# A nanobody against Tephritidae acylphosphatase

The binder covers a surface of Tephritidae acylphosphatase made of one helix and its neighbouring loops. Proline, leucine and phenylalanine side chains form a nonpolar patch there, bordered by polar and charged residues.

Target sequence: MSVELPKPRVKKVELYACEFEISARVPRELFNQFLENEINELGIRGWAQEIDDGCIKGRLEGEISKMDKLKAVLRNSPQFGSKIIGTVFGELRKIQKYTGIKFEIIC

Starting nanobody (VHH): EVQLVESGGGLVQPGGSLTLSCAASGFTFSPFIMAWYRQAPGKKRELVAYINIDGPPYYMKSVKGRFTISRDNAKNSVYLQMNSLRAEDTAVYYCAAAQEGETYLYWGQGTLVTVSS

In silico complex, binder last:
């Protein structure tokens, strides 16, 4: 019978981190720059590396809402469609601050 | 043998316009992706824009709203209309293309664009 009060809305941004992997059947030099642009435009930070199987693996840091937008971009990309063949986002973990100033794919 | 031949580069003043063209030959089917990259001296080659055979164009932030990529699939050609040119647009511009399923790009030889007063 009791009504729980809504949790207070915190005005400060809560930050999370997760590991991720993405595979696409698109030339890597093209896909990597597309991905960097999209992630940085969302204000997500982090890093990734290409691995031997044509997969990009790394870490994302940012707001959950921005990470959800990134997932939507990858799922519904009008430029690539089904050429993005796999996306894996790991467990979200709360963090206190960013570890860097941008997202970058490291050769 | 695949060949990509760029043309249309030259000297232009800031605020000016220039159209680049790239003709592709030697592909069995129309390229799935055609793209423009650029490289300024001492810098990494960077994507400018690309266009899929079926999809809308994609632009990097630095050129969005100023540049327009288009393609003519019957001619296997891609174009880059560059407007409101700035000194930082000075670079060798490369055409690139790939067929479906390829993980690498074929590259043209490049065409120089110089934006200078």
């Amino acid at each position: 019978m009791s009504v729980e009060l809504p949790k207070p809305r915190v005005k400060k941004v809560e930050l999370y981190a997760c590991e991720f992997e993405i595979s696409a059947r698109v030339p890597r030099e093209l896909f990597n720059q597309f991905l960097e642009n999209e992630i940085n435009e969302l204000g997500i930070r982090g890093w990734a590396q290409e691995i031997d199987d044509g997969c990009i693996k790394g870490r994302l840091e940012g707001e959950i809402s921005k990470m959800d937008k990134l997932k939507a971009v990858l799922r519904n990309s009008p430029q690539f469609g089904s050429k993005i063949i796999g996306t894996v986002f790991g467990e979200l973990r709360k963090i206190q601050k960013y570890t860097g100033i941008k997202f970058e794919i490291i050769c | 043998e695949v060949q990509l031949v760029e043309s249309g580069g030259g000297l232009v003043q800031p605020g000016g316009s220039l159209t680049l063209s790239c003709a592709a030959s030697g592909f069995t089917f129309s390229p799935f992706i055609m793209a423009w990259y650029r490289q300024a001296p001492g810098k990494k080659r960077e994507l400018v824009a690309y266009i899929n055979i079926d999809g809308p164009p994609y632009y990097m932030k630095s050129v969005k709203g100023r540049f327009t990529i288009s393609r003519d699939n019957a001619k296997n050609s891609v174009y880059l209309q560059m407007n409101s040119l700035r000194a930082e647009d000075t670079a060798v511009y490369y055409c690139a293309a790939a067929q479906e399923g390829e993980t690498y790009l074929y590259w043209g030889q490049g065409t120089l664009v110089t934006v200078s007063s």

Every structure and binding outcome here comes from prediction, and none from measurement. Numbering is sequential along each chain, without an antibody scheme. Target residues are marked as such, and all others are the binder's.

At the start, Ile33 of CDR1 and Tyr50 of CDR2 rest on target Leu30, and CDR2 extends over the loop around target Gln79. Framework residues line the helix, while Glu100 of CDR3 pairs with target Lys83. Each design is made from, and compared with, the parent sequence, meaning the best one so far.

## The CDRs across the nonpolar patch

Design 1. What does p.Tyr50Leu/p.Tyr58Arg/p.Ala98Val/p.Tyr104Gly do to the starting sequence?

Result: It is predicted to bind far worse, and no reliable pose emerges. Tyr50 lay against target Leu30, Gln79 and Phe80, while Tyr58 covered target Phe34 and hydrogen-bonded to target Asn37 and Glu38. Ala98 and Tyr104 only grazed the target. Losing both CDR2 rings is a plausible cause, though no change is isolated.

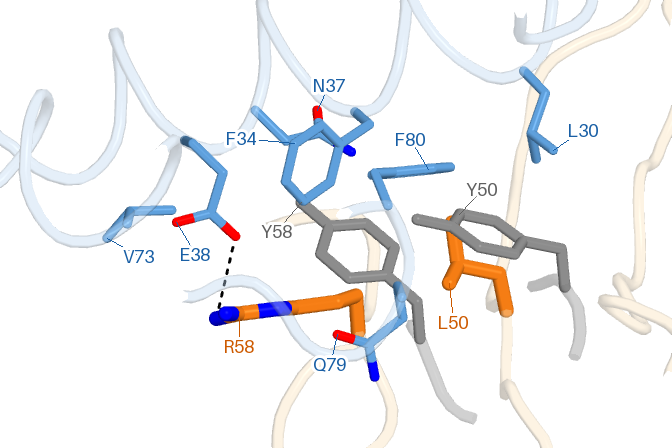
Changes p.Tyr58Arg/p.Tyr50Leu near target Leu30, Phe34, Glu38 and Phe80, with old side chains gray, new ones orange and target residues blue. Here and below, any dashes link polar atoms that lie close in one sampled model; the description keeps to bonds found in a majority of the models.

Design 2. How does p.Ile33Leu/p.Pro56Ile/p.Gln99Gly/p.Thr103Leu fare?

Result: It comes out ahead in the prediction and becomes the parent sequence. Where Thr103 hardly reached the target, Leu103 rests on target Arg25 and forms a backbone-to-backbone hydrogen bond with target Arg28. Residue 33 moves from target Leu30 to Pro27, Ile56 keeps proline's partners, and Asn52 gains a hydrogen bond to the backbone of target Pro78. Position 99 has no lasting contact either way. A better-seated CDR3 may help, but the credit belongs to the set.

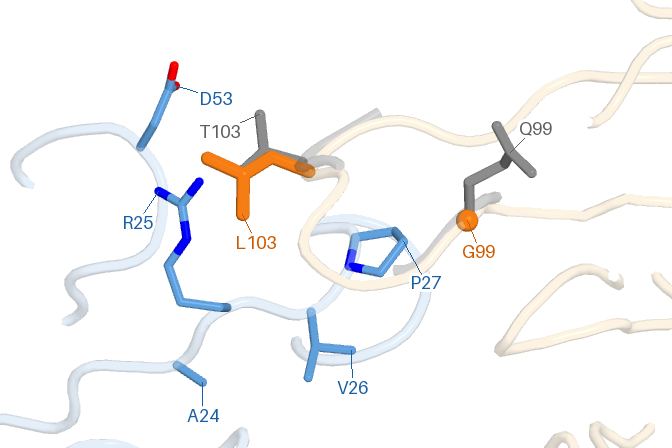
Changes p.Thr103Leu/p.Gln99Gly with target Arg25, Pro27 and Asp53.

Design 3. What follows from p.Ile56Trp/p.Pro57Gln/p.Glu102Phe/p.Leu105Asp?

Result: The modelled interaction gets much weaker, leaving the pose uncertain. Ile56 and Pro57 engaged the loop around target Gln79, Glu102 was peripheral, and Leu105 covered target Pro27. A carboxylate suits that nonpolar ring poorly, and tryptophan may crowd CDR2; either could contribute.

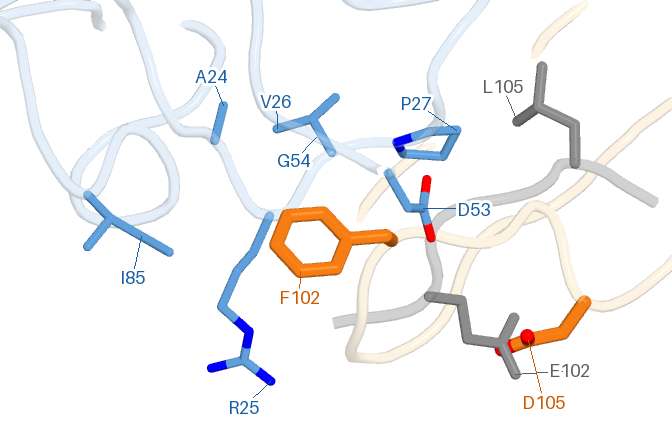
Changes p.Glu102Phe/p.Leu105Asp with target Arg25, Val26 and Pro27.

## CDR3 and the loop before the target helix

Design 4. Does p.Gly101Tyr/p.Glu102Arg help or hurt?

Result: It is expected to reduce affinity. The backbone of Gly101 hydrogen-bonded to target Arg25, whereas Tyr101 finds no stable partner and Arg102 only brushes target Pro27. Leu103 also loses its backbone bond to target Arg28. Glycine permits backbone angles that other residues resist, and this loop may depend on them.

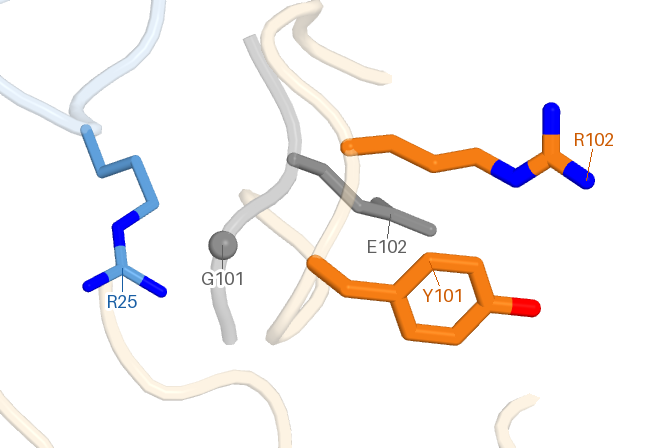
Changes p.Glu102Arg/p.Gly101Tyr beside target Arg25.

Design 5. What is the effect of p.Ile56Glu/p.Leu103Tyr?

Result: The design is far less likely to bind, by the model, and cannot be placed with confidence. Glutamate brings charge to where Ile56 lay against target Pro78 and Gln79. Tyrosine puts a large, rigid ring where Leu103 fitted along target Arg25. Either might be the obstacle.

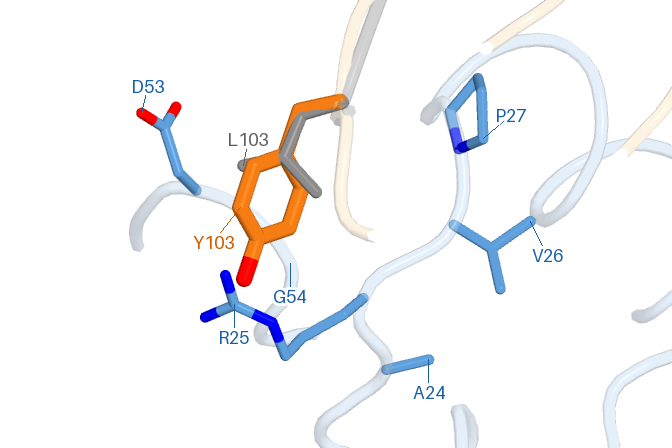
Change p.Leu103Tyr with target Arg25, Asp53 and Gly54.

Design 6. How does p.Ala98Ile compare with the parent sequence?

Result: It is predicted to bind worse. Both side chains touch target Pro27, but Leu33 now loses that residue, and Asn52 and Ile56 each give up a contact with target Gln79. New framework contacts along the helix do not compensate. The extra bulk probably nudges the binder out of its fit.

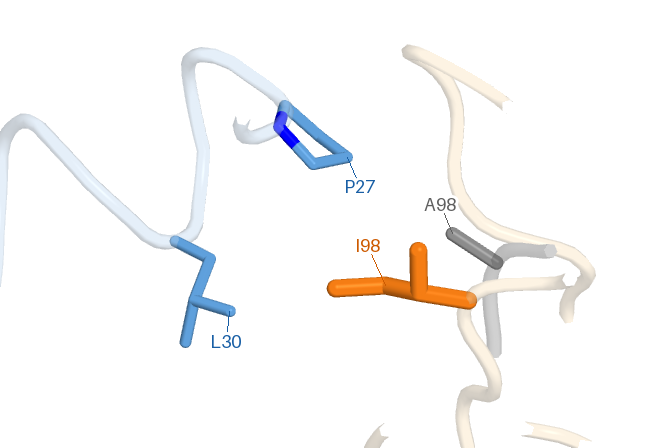
Change p.Ala98Ile beside target Pro27 and Leu30.

## The helix face and its flanking loops

Design 7. What happens with p.Tyr58Trp?

Result: Predicted binding is about the same, and the parent sequence keeps Tyr58. Tryptophan still covers target Phe34 and hydrogen-bonds to target Glu38, though it only leans on target Asn37. Either aromatic hydrogen-bond donor appears to serve. Among other rearrangements, Leu103 loses its backbone bond to target Arg28, so that loss need not be decisive.

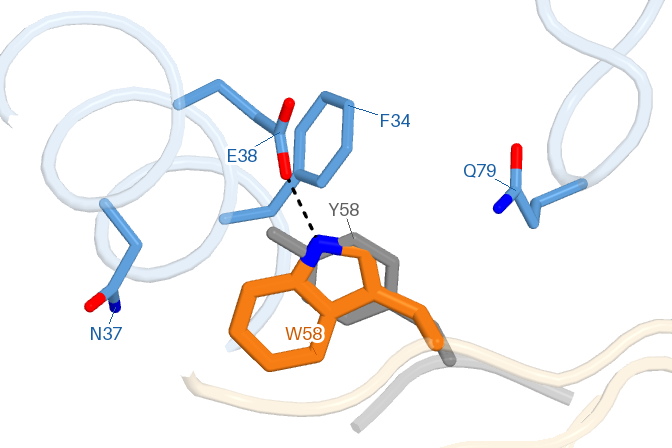
Change p.Tyr58Trp with target Phe34, Asn37, Glu38 and Gln79.

Design 8. Where does p.Leu33Ile/p.Asn52His/p.Gly101Gln/p.Glu102Val stand?

Result: It falls far behind in the prediction, without a dependable pose. Asn52 hydrogen-bonded to the backbone of target Pro78 and Gln79, a geometry that the larger histidine may not reproduce. Gly101 is replaced too, so the hold on both target loops could suffer at once.

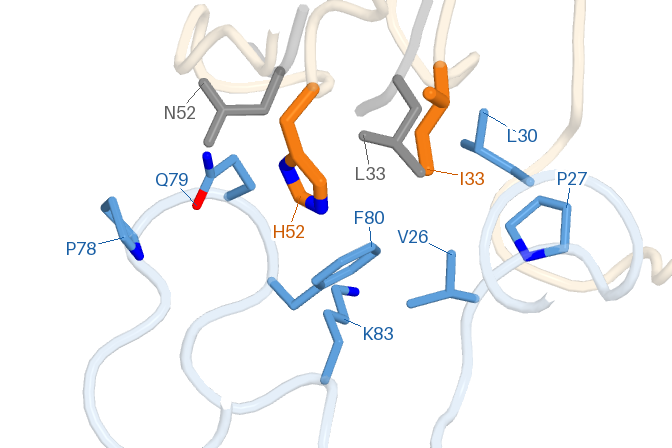
Changes p.Leu33Ile/p.Asn52His with target Pro27, Leu30, Pro78 and Gln79.

Design 9. What does p.Leu33Ile/p.Tyr58Trp/p.Gly101Pro/p.Glu102Asp do?

Result: It is expected to reduce affinity sharply, and its placement is unresolved. Trp58 is tolerated alone, which points to the other changes or their combination. Proline may distort the turn where Gly101 bonded to target Arg25.

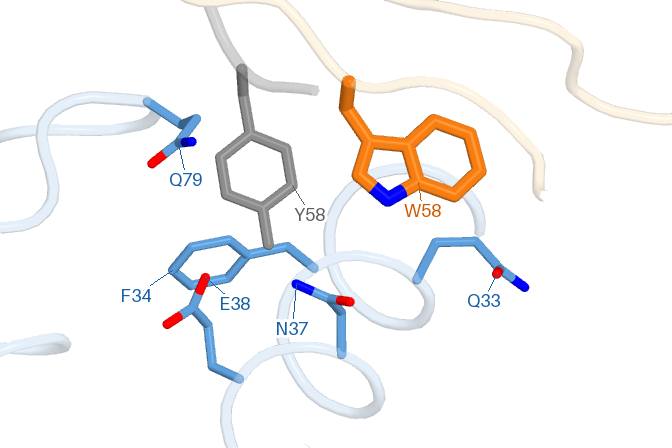
Change p.Tyr58Trp with target Gln33, Phe34, Asn37 and Glu38.

Design 10. How does the interface respond to p.Tyr50Arg/p.Glu100Leu?

Result: The modelled interaction becomes far weaker, with no trustworthy pose. Arginine brings a charge to the site facing target Leu30 and Phe80, while leucine cannot make the salt bridge from position 100 to target Lys83. Both look chemically mismatched, and their costs cannot be separated.

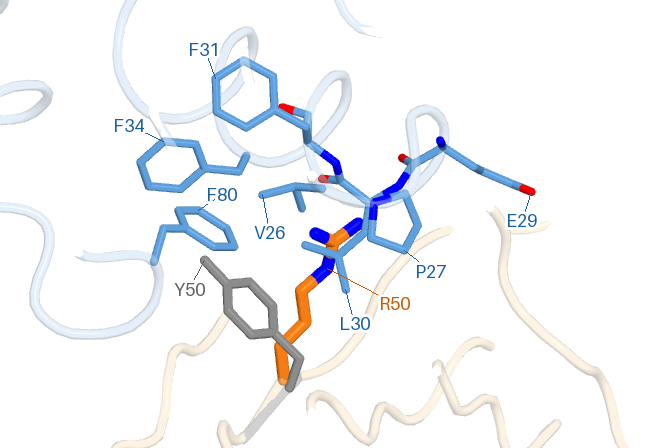
Change p.Tyr50Arg laid onto the parent sequence's pose, near target Leu30, Phe34 and Phe80.

## CDR3 and the basic rim

Design 11. What does p.Gly101Pro do on its own?

Result: The design is less likely to bind, by the model. Pro101 merely skims target Arg25, without glycine's hydrogen bond, and Leu103 loses its backbone bond to target Arg28. Leu33 slides from target Pro27 to Leu30 and Phe80. Proline restricts the backbone and has no amide hydrogen, so this single change supports the inference that the turn prefers glycine.

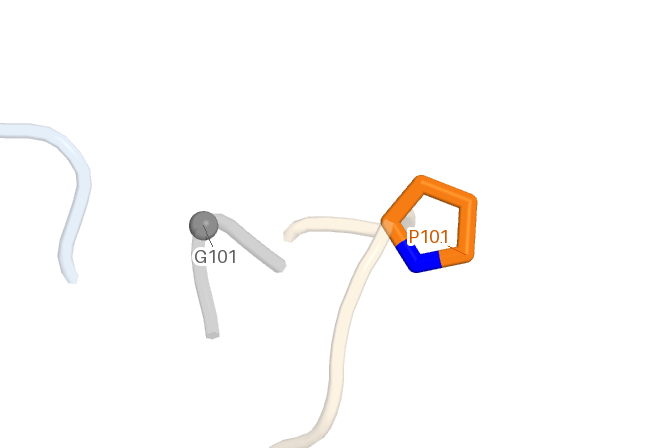
Change p.Gly101Pro, with the old binder laid onto the new pose and no target residue near enough to draw.

Design 12. What is the outcome of p.Glu100Asp/p.Tyr104Glu?

Result: The pair is expected to enhance affinity, and both changes enter the parent sequence. Tyr104 leaned on target Arg28, whereas Glu104 forms a salt bridge with it. The shorter Asp100 keeps the bridge to target Lys83, Leu33 adds target Leu30, and Leu103 adds target Gly54. The new charge pair is an attractive explanation, but neither change is tested alone.

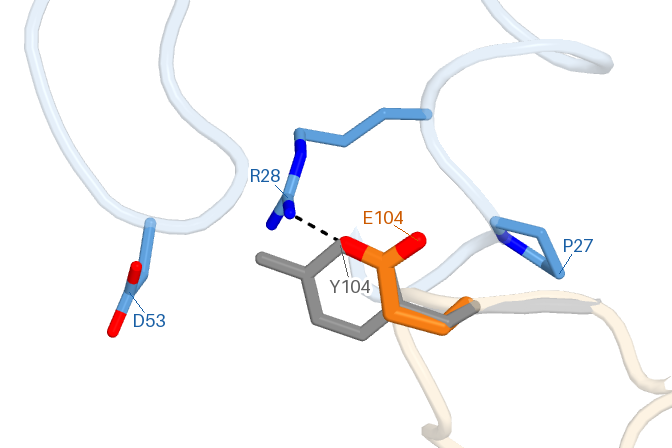
Change p.Tyr104Glu with target Pro27, Arg28 and Asp53.

Design 13. How does p.Ala98Tyr fare?

Result: It is predicted to bind far worse. Tyr98 touches target Pro27, as alanine did, but Leu103 loses target Gly54 and its backbone bond to target Arg28. Asn52 also stops resting against target Gln79. As with isoleucine, a larger residue seems to disturb the surrounding fit.

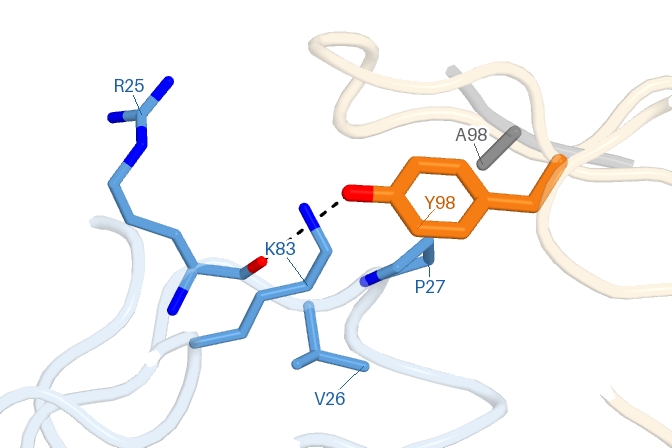
Change p.Ala98Tyr with target Arg25, Pro27 and Lys83.

Design 14. What happens with p.Leu33Tyr/p.Ala98Leu?

Result: It comes out far behind in the prediction. Both residues gain partners: Tyr33 reaches target Phe80 and the backbone of target Gln79, and Leu98 reaches target Leu30. Yet the binder shifts. Despite new polar contacts, Phe32 leaves target Lys83, Tyr37 loses its bond to the backbone of target Leu30, and Arg45 loses its salt bridge with target Glu29. The local gains apparently come at the expense of established anchors.

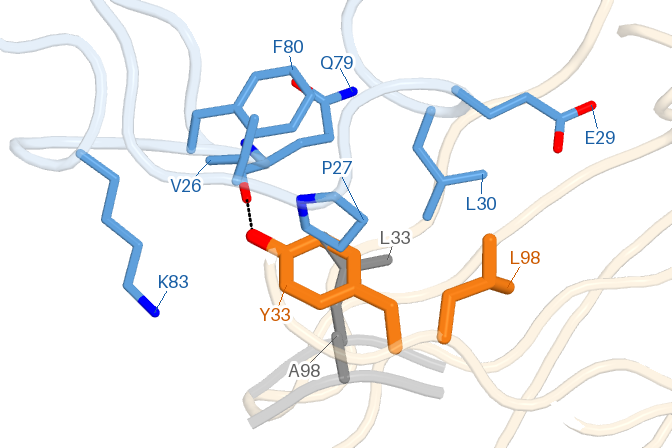
Changes p.Leu33Tyr/p.Ala98Leu with target Pro27, Leu30, Gln79 and Phe80.

Design 15. What follows from p.Asp54Glu/p.Gly101Asp/p.Leu103Thr/p.Glu104Lys?

Result: The modelled interaction gets much weaker. Lys104 cannot pair with the like-charged target Arg28, Thr103 gives up leucine's broad contact and backbone bond, and Asp101 makes no bond to target Arg25. Glu102 takes over target Lys83 from Asp100, while position 54 remains unengaged. The damage probably lies in CDR3, though no single change can be blamed.

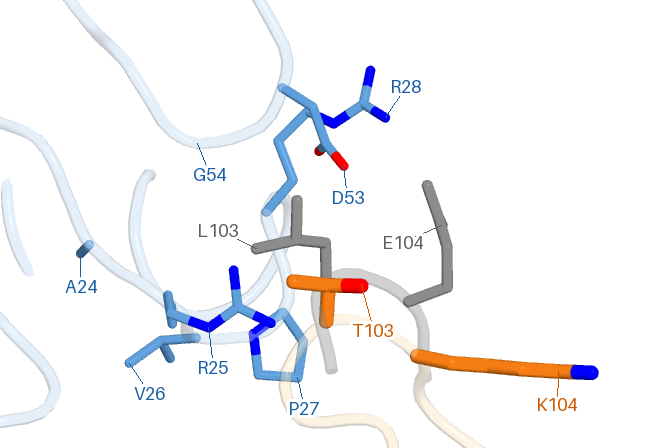
Changes p.Leu103Thr/p.Glu104Lys with target Arg25, Arg28, Asp53 and Gly54.

## The patch around target Leu30 and Phe80

Design 16. What is the effect of p.Tyr50Phe?

Result: It is predicted to bind better, and Phe50 joins the parent sequence. The ring keeps target Leu30, Gln79 and Phe80 and adds target Phe34. Tyrosine's hydroxyl had no hydrogen bond to the target, so removing it plausibly avoids burying an unsatisfied polar group.

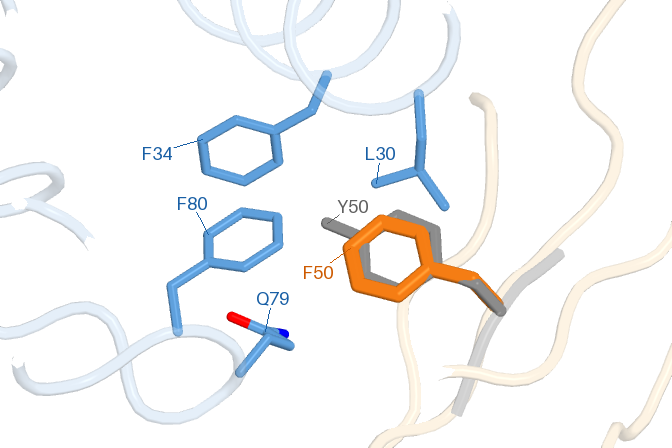
Change p.Tyr50Phe with target Leu30, Phe34, Gln79 and Phe80.

Design 17. What is the effect of p.Leu33Asn?

Result: The design is much less likely to bind, by the model. Leu33 spanned target Pro27, Leu30 and Phe80, of which Asn33 keeps only Leu30. Glu104 also loses its salt bridge with target Arg28. Asparagine branches like leucine but is polar and somewhat smaller, which suggests that this site needs nonpolar filling.

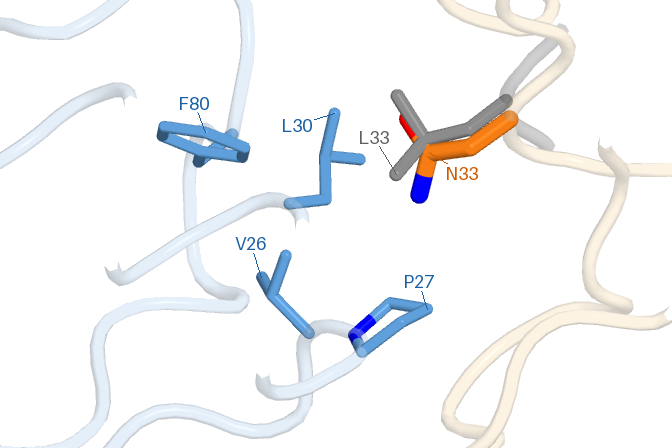
Change p.Leu33Asn with target Pro27, Leu30 and Phe80.

## The whole interface

Design 16 is the best overall and is predicted to bind far better than the start. It carries p.Ile33Leu/p.Tyr50Phe/p.Pro56Ile/p.Gln99Gly/p.Glu100Asp/p.Thr103Leu/p.Tyr104Glu.

Final sequence: EVQLVESGGGLVQPGGSLTLSCAASGFTFSPFLMAWYRQAPGKKRELVAFINIDGIPYYMKSVKGRFTISRDNAKNSVYLQMNSLRAEDTAVYYCAAAGDGELELYWGQGTLVTVSS

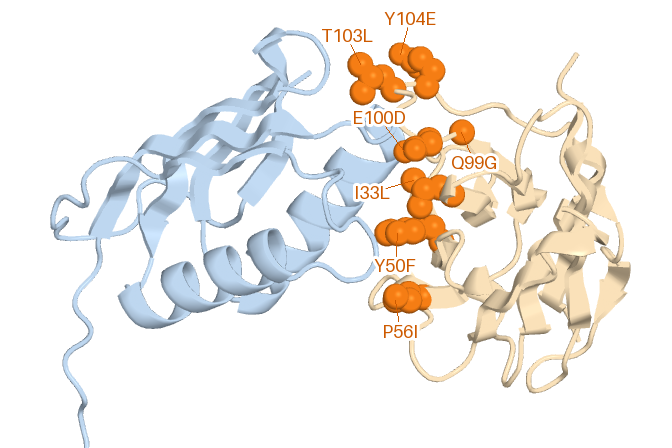
The final complex, with the target pale blue, the binder pale orange and side chains that differ from the start as orange spheres.

The predictions favor a closely fitted nonpolar centre. Leu33 and Phe50 together cover target Pro27, Leu30, Phe34 and Phe80, while Leu105 and a small Ala98 also meet target Pro27. Position 58 suits an aromatic residue that can hydrogen-bond to target Glu38. Asn52, Ile56 and Pro57 hold the loop at target Pro78 and Gln79.

At the rim, they favor acids at 100 and 104, opposite target Lys83 and Arg28, with Gly101 and Leu103 laying CDR3 along target Arg25 to Arg28. Framework Tyr37, Leu47, Met60 and Trp107 line the helix, and Arg45 and Lys61 pair with target Glu29 and Glu41, although no design varies these positions.

The clearest things to avoid, each predicted from single changes, are bulk at 98, polar asparagine at 33 and proline at 101. Combined changes also caution, less directly, against charge in the nonpolar centre and against removing the acids that face the target's basic rim.